The starting design was a 126-residue nanobody (VHH) set against a DUF2383 domain-containing protein from Sporocytophaga. Every structure and binding outcome described here was predicted by computation, and none was measured in an assay. Residues are numbered sequentially along each chain, without an antibody numbering scheme.

Target: MKNKAVNSVNALNEILSSRQEAYRKAFSLTLARPVHELMHNHFRKSLILKEELNKIQGSTNIEDRFEISFSKNIWSDLGSAIENGGINKEQTVFDAFVQAEEGTIEDIAEIIENSPDADENSKAVLLRIKKEVSDDLKEIKSLWISE

Starting design: QVQLQESGGGLVQAGGSLRLSCAASGSISSIFISGWYRQAPGKEREFVAGISLGVNANYADSVKGRFTISRDNAKNTVYLQMNSLKPEDTAVYYCAVQTRYGGRSRKLLEEYVSYWGQGTQVTVSS

Co-folded model of the target and the binder:
Amino acid sequence: MKNKAVNSVNALNEILSSRQEAYRKAFSLTLARPVHELMHNHFRKSLILKEELNKIQGSTNIEDRFEISFSKNIWSDLGSAIENGGINKEQTVFDAFVQAEEGTIEDIAEIIENSPDADENSKAVLLRIKKEVSDDLKEIKSLWISE
Amino acid sequence: QVQLQESGGGLVQAGGSLRLSCAASGSISSIFISGWYRQAPGKEREFVAGISLGVNANYADSVKGRFTISRDNAKNTVYLQMNSLKPEDTAVYYCAVQTRYGGRSRKLLEEYVSYWGQGTQVTVSS
Repeated sequence: MKNKAVNSVNALNEILSSRQEAYRKAFSLTLARPVHELMHNHFRKSLILKEELNKIQGSTNIEDRFEISFSKNIWSDLGSAIENGGINKEQTVFDAFVQAEEGTIEDIAEIIENSPDADENSKAVLLRIKKEVSDDLKEIKSLWISE
Repeated sequence: QVQLQESGGGLVQAGGSLRLSCAASGSISSIFISGWYRQAPGKEREFVAGISLGVNANYADSVKGRFTISRDNAKNTVYLQMNSLKPEDTAVYYCAVQTRYGGRSRKLLEEYVSYWGQGTQVTVSS
């Protein structure tokens, strides 16, 4: 019987799903209008990024990584904390989403670094997704700094 | 600047219970992981329990089933309910918080602790 390797594309899809869900749960928070609009935009960006990722589903040489579930778990914890009323202050919301996005970027970078034999199309898609998440992180930080 | 104030330590007989509290004050908007370490005389400080965002708890094997960690987010207070105490649980218990995740982990990791409490003594007599 052949053990099935953990597929990093499927793991990243799970990360993006947990990200999408955390942003959706944030709709219920009482936040300043620009922060609320940002949450809606990043929710939609998660769906778009999952669609991009679906373009490289299947036969790719994307290697498993040592621990790819880190940011999925962070997003899941964040979503649960919002649901349970454990995160309700704007500063805490900001810091939580920043750290979850940073973790997502790190996980994508890890996938890319550990997949030297991935085809060029798969690498390009992963780099594009990483850039889009990095841009989303910049938006969060820019909005907070402009207070 | 975060200040941590522990309470609830003391002397208890084996089989007994104690509840430790750690209240955070100061600039406390971003405490992501809270938990407890302990240090018995002549031993290295060791992890006891941690909780991420008040929703994901983990424990050292030696305390699983006997200790429960929880967090009251409104009070910025983390609790450690210690039941079925043994003499081996005798130690100074230190509250610890992380304001960022570190080591790509949800767990309380000593090298990433941002603030420590001063410690509270727990003594379990035979």

The binder laid all three CDR loops against a largely helical surface. In CDR1, S29 and S30 hydrogen-bonded to target T92 and D95 respectively, while F32 rested on D95, A96 and Q99. In CDR2, L53 and V55 covered target D77, L78 and A81. In CDR3, Y101 lay against target F70, I74 and Q99, and the backbones of T99 and Y101 both hydrogen-bonded to Q99. Arginines in that loop supplied salt bridges: R100 to target E102, R104 to E106 and D107, and R106 to D77.

## Design 1: A57P/E111S/Y112Q

The first design changed binder A57 in CDR2 and E111 and Y112 in CDR3, none of which was in steady contact with the target. It ranked far lower than the start and had no reliable docked arrangement. Lost contacts cannot explain this. Proline restricts the backbone and may have distorted CDR2, but its effect was not separated from the other swaps.

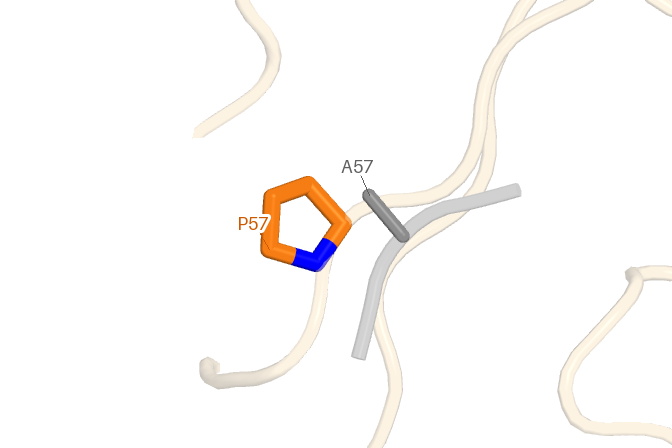
A57P with no target residue near enough to draw; close-ups show the old side chain in gray, the new in orange and target residues in blue. In every panel, a dashed line is a polar contact in that particular model; the text follows the consensus of the predictions, so the two can differ.

## Design 2: L53E

Binder L53, which lay against target D77 and L78, became glutamate. The variant was predicted to bind far more weakly and could not be placed with confidence. The swap probably removed useful nonpolar contact while bringing a negative charge close to D77.

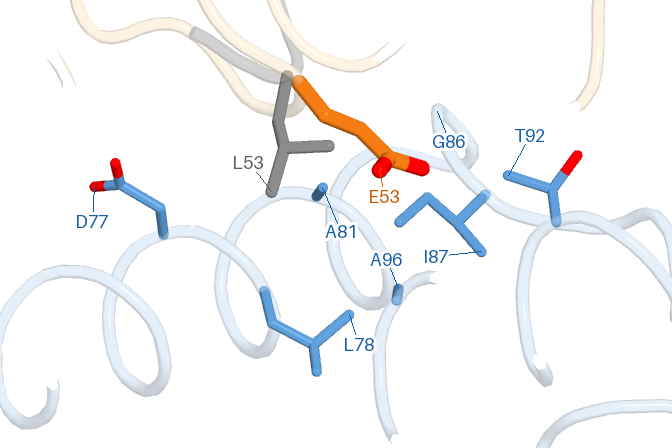
L53E laid onto the earlier pose, with target residues including D77, L78, A81 and I87.

## Design 3: Y101R

Arginine replaced binder Y101, whose contacts were target F70, I74 and Q99. This design ranked far below the start, with no dependable binding pose. A flexible, charged side chain is likely a poor substitute for a flat ring against the nonpolar surface of F70 and I74.

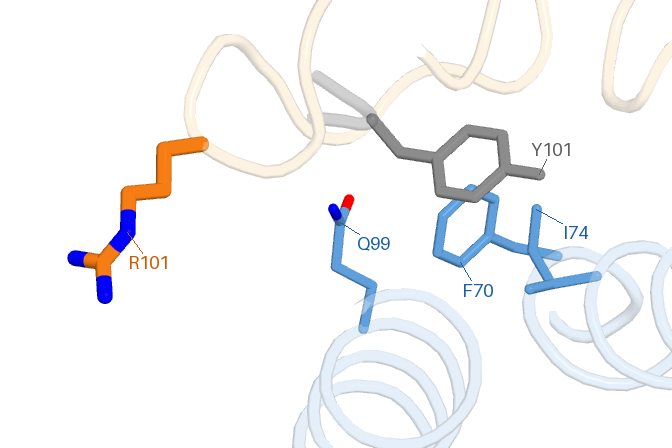
Y101R laid onto the earlier pose, beside target F70, I74 and Q99.

## Design 4: N56R/A57T/R104G

Binder N56 only grazed target D77, and A57 had no lasting contact. R104 lay on target F70 and paired with E106 and D107, though near the like-charged R65. With all three swapped, predicted binding was far weaker, and no credible pose emerged. Glycine cannot form the salt bridges of R104, but the CDR2 swaps may also have contributed.

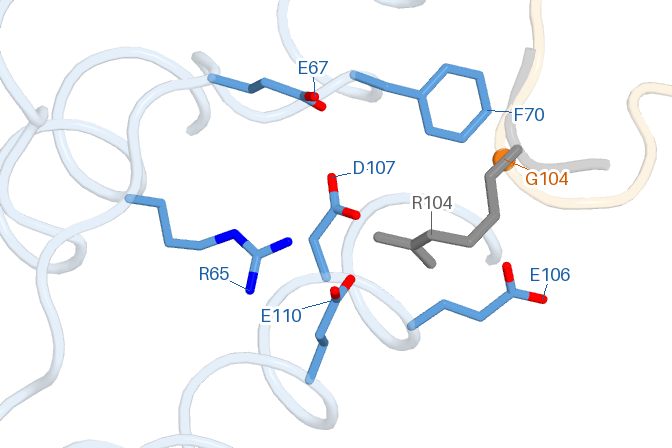
R104G in design 4, with target R65, F70, E106 and D107 among the residues drawn.

## Design 5: S29N

Binder S29, hydrogen-bonded through its backbone to target T92, became asparagine. The design ranked about level with the start and was not kept. N29 preserved the bond and added contact with target Q91. A backbone bond needs no particular side chain, which may explain the tolerance.

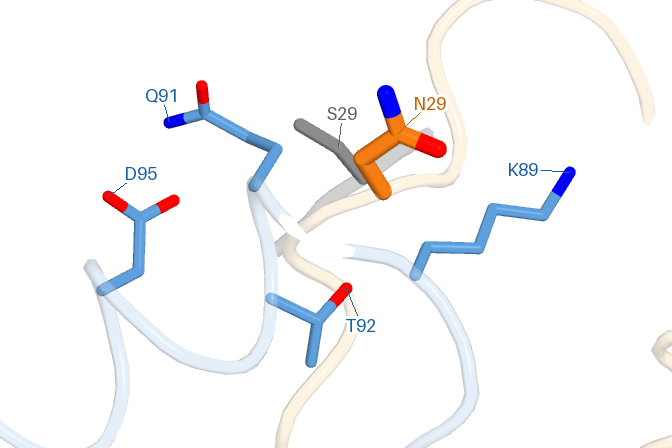
S29N beside target K89, Q91, T92 and D95.

## Design 6: R104G

This time binder R104, the partner of target F70, E106 and D107, was swapped alone. The design was predicted to bind more weakly. G104 scarcely reached F70, the salt bridges disappeared, and binder Y101 lost its packing against Q99. The arginine's contacts apparently outweighed any repulsion from target R65. The drop was smaller than in design 4, suggesting that the CDR2 swaps there had added to the cost.

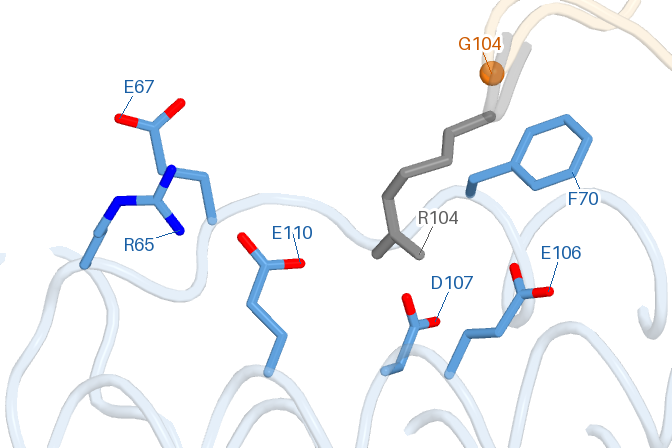
R104G alone, with target R65, F70, E106 and D107 among the residues drawn.

## Design 7: Y101D

Aspartate took the place of binder Y101 against target F70, I74 and Q99. The ranking fell far below that of the start, and the complex could not be modelled confidently. Aspartate is short and charged, so it probably left the nonpolar patch uncovered. Neither charge had now substituted for the ring.

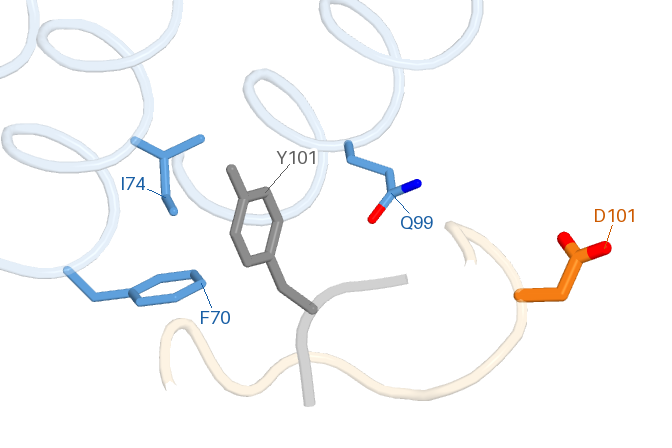
Y101D laid onto the earlier pose, beside target F70, I74 and Q99.

## Design 8: S52F/R104G/E111S

Binder S52 brushed target D77, R104 engaged F70, E106 and D107, and E111 had no steady partner. Swapping them together gave far weaker predicted binding and no trustworthy pose. Because R104G alone had cost less, the other swaps probably mattered too. A bulky phenylalanine may have crowded D77, although E111S could not be excluded.

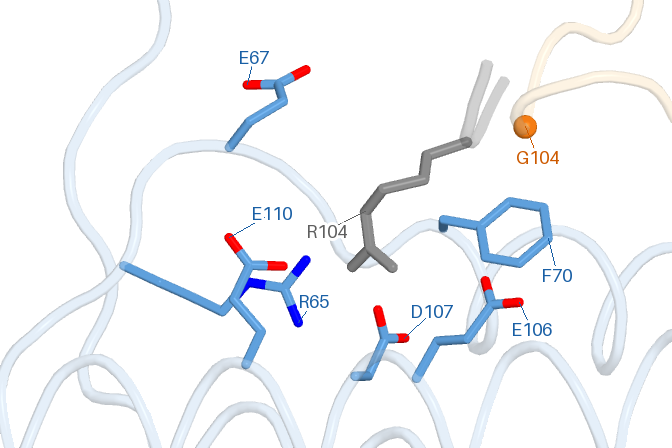
R104G in design 8, with target F70, E106 and D107 among the residues drawn.

## Design 9: Y101T

Binder Y101, resting on target F70, I74 and Q99, was next replaced by the small, uncharged threonine. The variant ranked far lower and found no convincing position on the target. Since arginine, aspartate and threonine had fared alike, the likeliest common cause was loss of the broad aromatic surface.

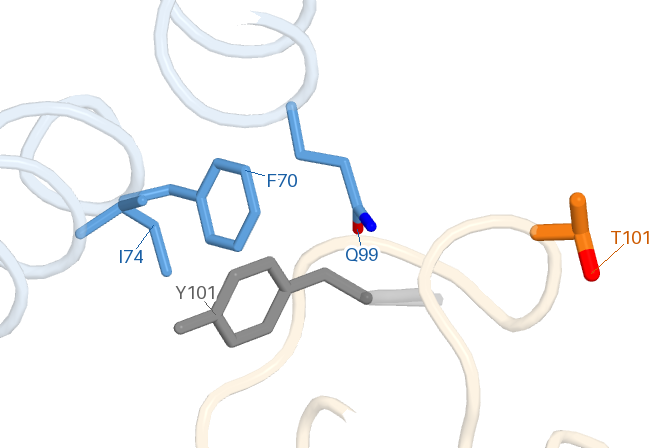
Y101T laid onto the earlier pose, beside target F70, I74 and Q99.

## Design 10: R100E

This swap reversed the charge of binder R100, which lay along target Q99 and formed a salt bridge with E102. Predicted binding was essentially unchanged, and the start remained the best design so far. E100 lost the bridge and hardly touched Q99, while binder S30 gained packing against T92 and R106 against D77. Either the bridge was worth little or these gains offset it.

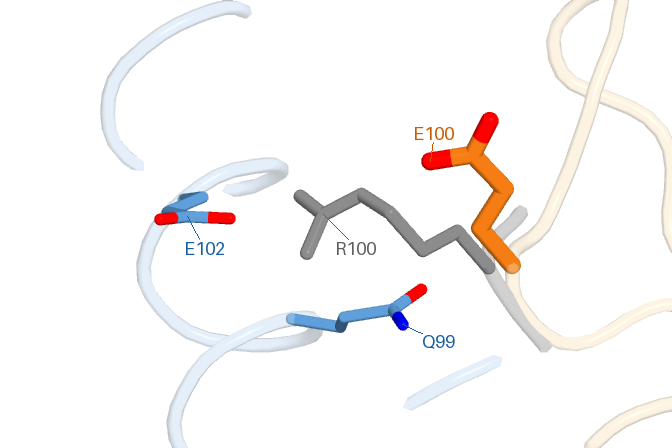
R100E beside target Q99 and E102.

## Design 11: S52T

Binder S52, in marginal contact with target D77, became threonine. The design was predicted to bind more tightly and became the best design so far, so later designs inherited the swap.

T52 both packed against D77 and hydrogen-bonded to it, and the backbone of binder G54 gained a bond to the same residue. Binder L53 moved from D77 onto target A81 and I87, while V55 lost its contacts with D77 and A81. Threonine keeps the hydroxyl and adds a methyl group, which may have settled the loop so that polar groups faced the aspartate and the leucine faced nonpolar residues.

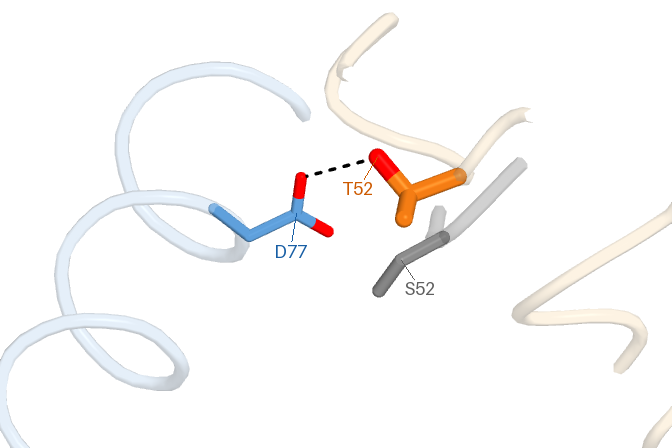
S52T beside target D77.

## Design 12: S29R/G54L/S105K

Binder S29 and G54 made backbone hydrogen bonds to target T92 and D77 respectively, and S105 lightly touched I74. With these swapped, the design ranked far below design 11 and lacked a reliable pose. Leucine may not have fitted where glycine approached D77 so closely, but no swap was tested alone.

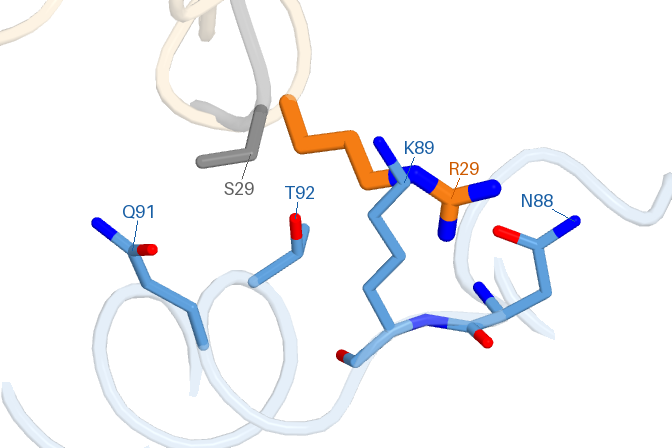
S29R laid onto the earlier pose, beside target N88, K89, Q91 and T92.

## Design 13: T99N/Y101F/R104K

In design 11, binder T99 only skimmed target Q99. Y101 lay on I74 and D77, hydrogen-bonded to D77 and kept its backbone bond to Q99. R104 lay on F70 and E106 and formed salt bridges with E106, D107 and E110. Swapping these three CDR3 residues weakened predicted binding.

N99 made a backbone bond to Q99. F101 covered F70 and I74 and retained its own backbone bond, but had no hydroxyl for D77, and binder N56 also lost a bond to D77. K104 kept F70, D107 and E110 but lost E106. The thinner polar network may explain the decline, though it cannot be assigned to one swap.

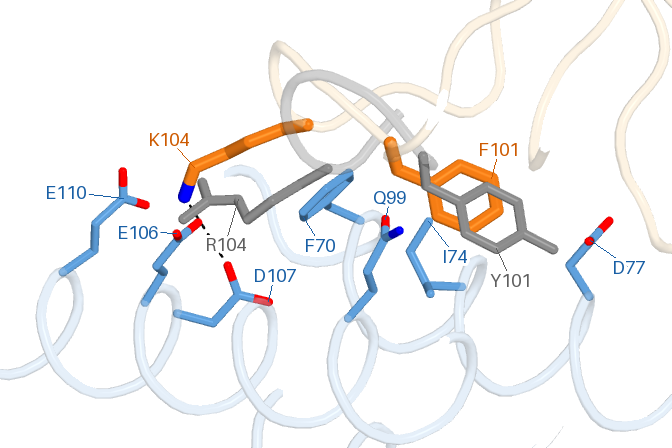
R104K and Y101F, with target F70, I74, D77, Q99, E106, D107 and E110.

## Design 14: K107E

Binder K107, in CDR3 and without a steady target contact, became glutamate. The result ranked about the same as design 11, which remained the best design so far. E107 likewise made no lasting contact, so the charge here seemed to matter little.

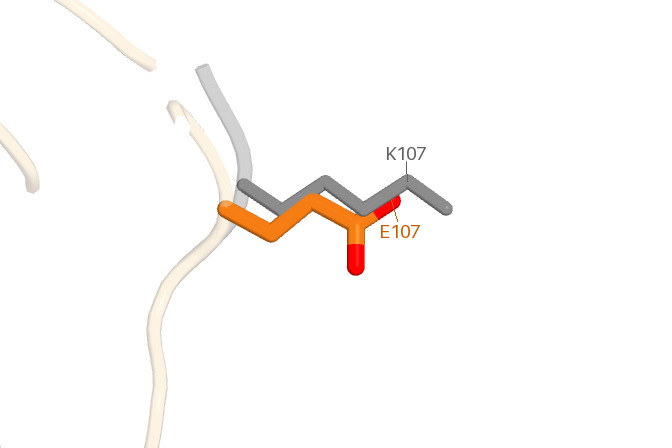
K107E, with no target residue near enough to draw.

## Design 15: S29P/K107E/Y112E

Of the binder residues swapped here, only S29 held the target steadily, through its backbone bond to T92. The design ranked higher than design 11 and became the best design so far, with all three swaps carried forward.

None of the new residues made a steady contact. The bond from position 29 was lost, while binder T99 regained its backbone bond to target Q99. These contacts do not readily explain the gain. K107E alone had been neutral, so proline stiffening CDR1 or an indirect effect of Y112E was plausible, but neither was isolated.

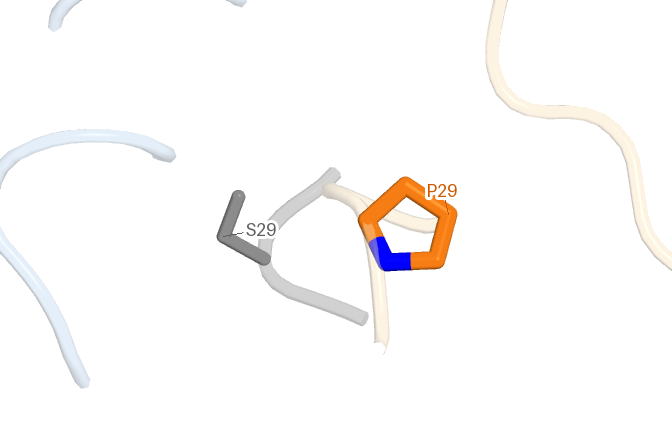
S29P with the old binder laid onto the new pose, and no target residue near enough to draw.

## Design 16: L53E/G54S/S105E

Binder L53 now sat on target A81 and I87, the G54 backbone bonded to D77, and S105 had no steady contact. The triple swap was predicted to bind far more weakly than design 15, with no confident placement. L53E alone had done the same to the starting design, so a charge on this nonpolar patch may have been sufficient. The effects of the other swaps remained unknown.

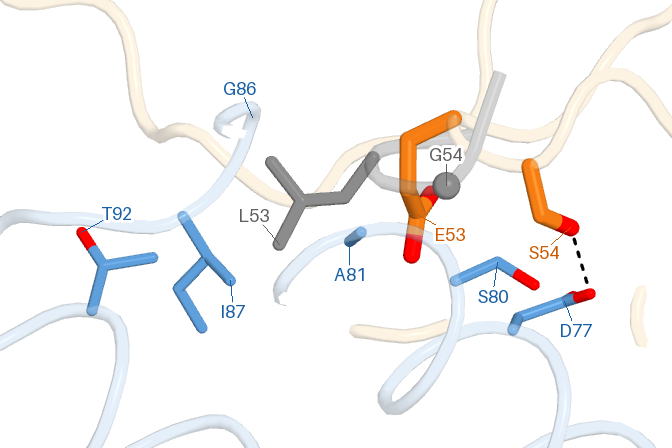
L53E and G54S, with target D77, A81 and I87 among the residues drawn.

## Design 17: G103R

Arginine replaced binder G103, which had only a glancing contact with target I74. The design ranked on a par with design 15 and was not adopted. R103 brushed target F70 and E106 without forming a salt bridge, and binder R104 lost its packing on F70. The long side chain seemed to be accommodated without finding a useful partner.

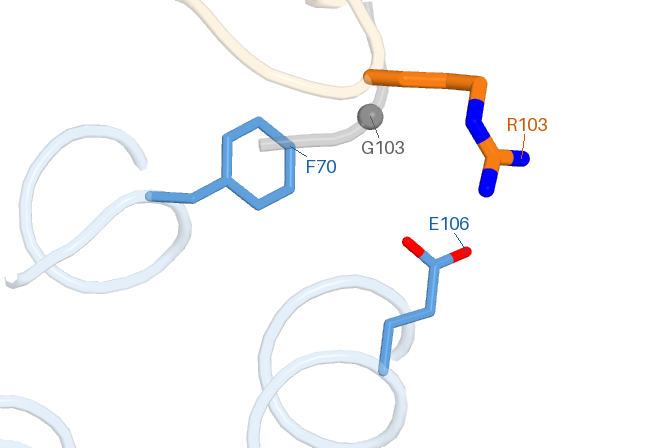
G103R beside target F70 and E106.

## Design 18: F32Q

Binder F32, lying across target D95, A96 and Q99, became glutamine. Predicted binding was far weaker than for design 15. Q32 retained only the contact with Q99, while binder S30 lost a hydrogen bond to T92 and Y101 lost its packing on D77. The ring probably covered this stretch of helix and steadied the neighbouring loops in a way a flexible amide could not.

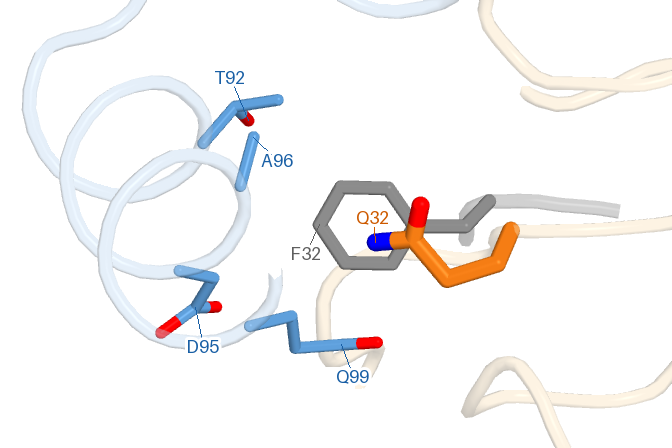
F32Q beside target T92, D95, A96 and Q99.

## The final design and the target's preferences

The best design overall was design 15, carrying S29P/S52T/K107E/Y112E. It ranked far higher than the start, although its predicted interface was only moderately confident.

Final design: QVQLQESGGGLVQAGGSLRLSCAASGSIPSIFISGWYRQAPGKEREFVAGITLGVNANYADSVKGRFTISRDNAKNTVYLQMNSLKPEDTAVYYCAVQTRYGGRSRELLEEEVSYWGQGTQVTVSS

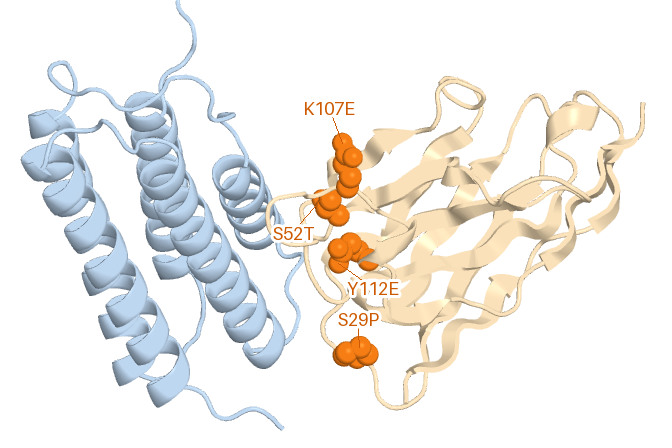
The final complex, with the target in pale blue, the binder in pale orange and the side chains that differ from the start as orange spheres.

The predictions favored aromatic side chains at two binder positions: F32 on target D95, A96 and Q99, and Y101 on I74 and D77. They also favored a hydrogen-bond network around target D77, supplied by binder T52, N56, Y101 and the G54 backbone. The small, hydroxyl-bearing T52 was the only swap shown to help by itself. Beside it, position 53 suited a nonpolar residue facing target A81 and I87, while position 104 suited a long, positive side chain reaching F70, D107 and E110.

Further hydrogen bonds joined binder S30 to target T92 and D95, I28 to K89, and the binder's framework N73 to G86 and N88, but these residues were never varied. Positions 29, 100, 103 and 107 tolerated the substitutions tried singly, even when that cost the salt bridge to target E102.

The predictions argued against giving up the ring at binder position 32 or 101, placing a negative charge at 53, or removing the side chain at 104. Bulky residues at 52 and 54 also warranted caution, although they were tried only alongside other swaps.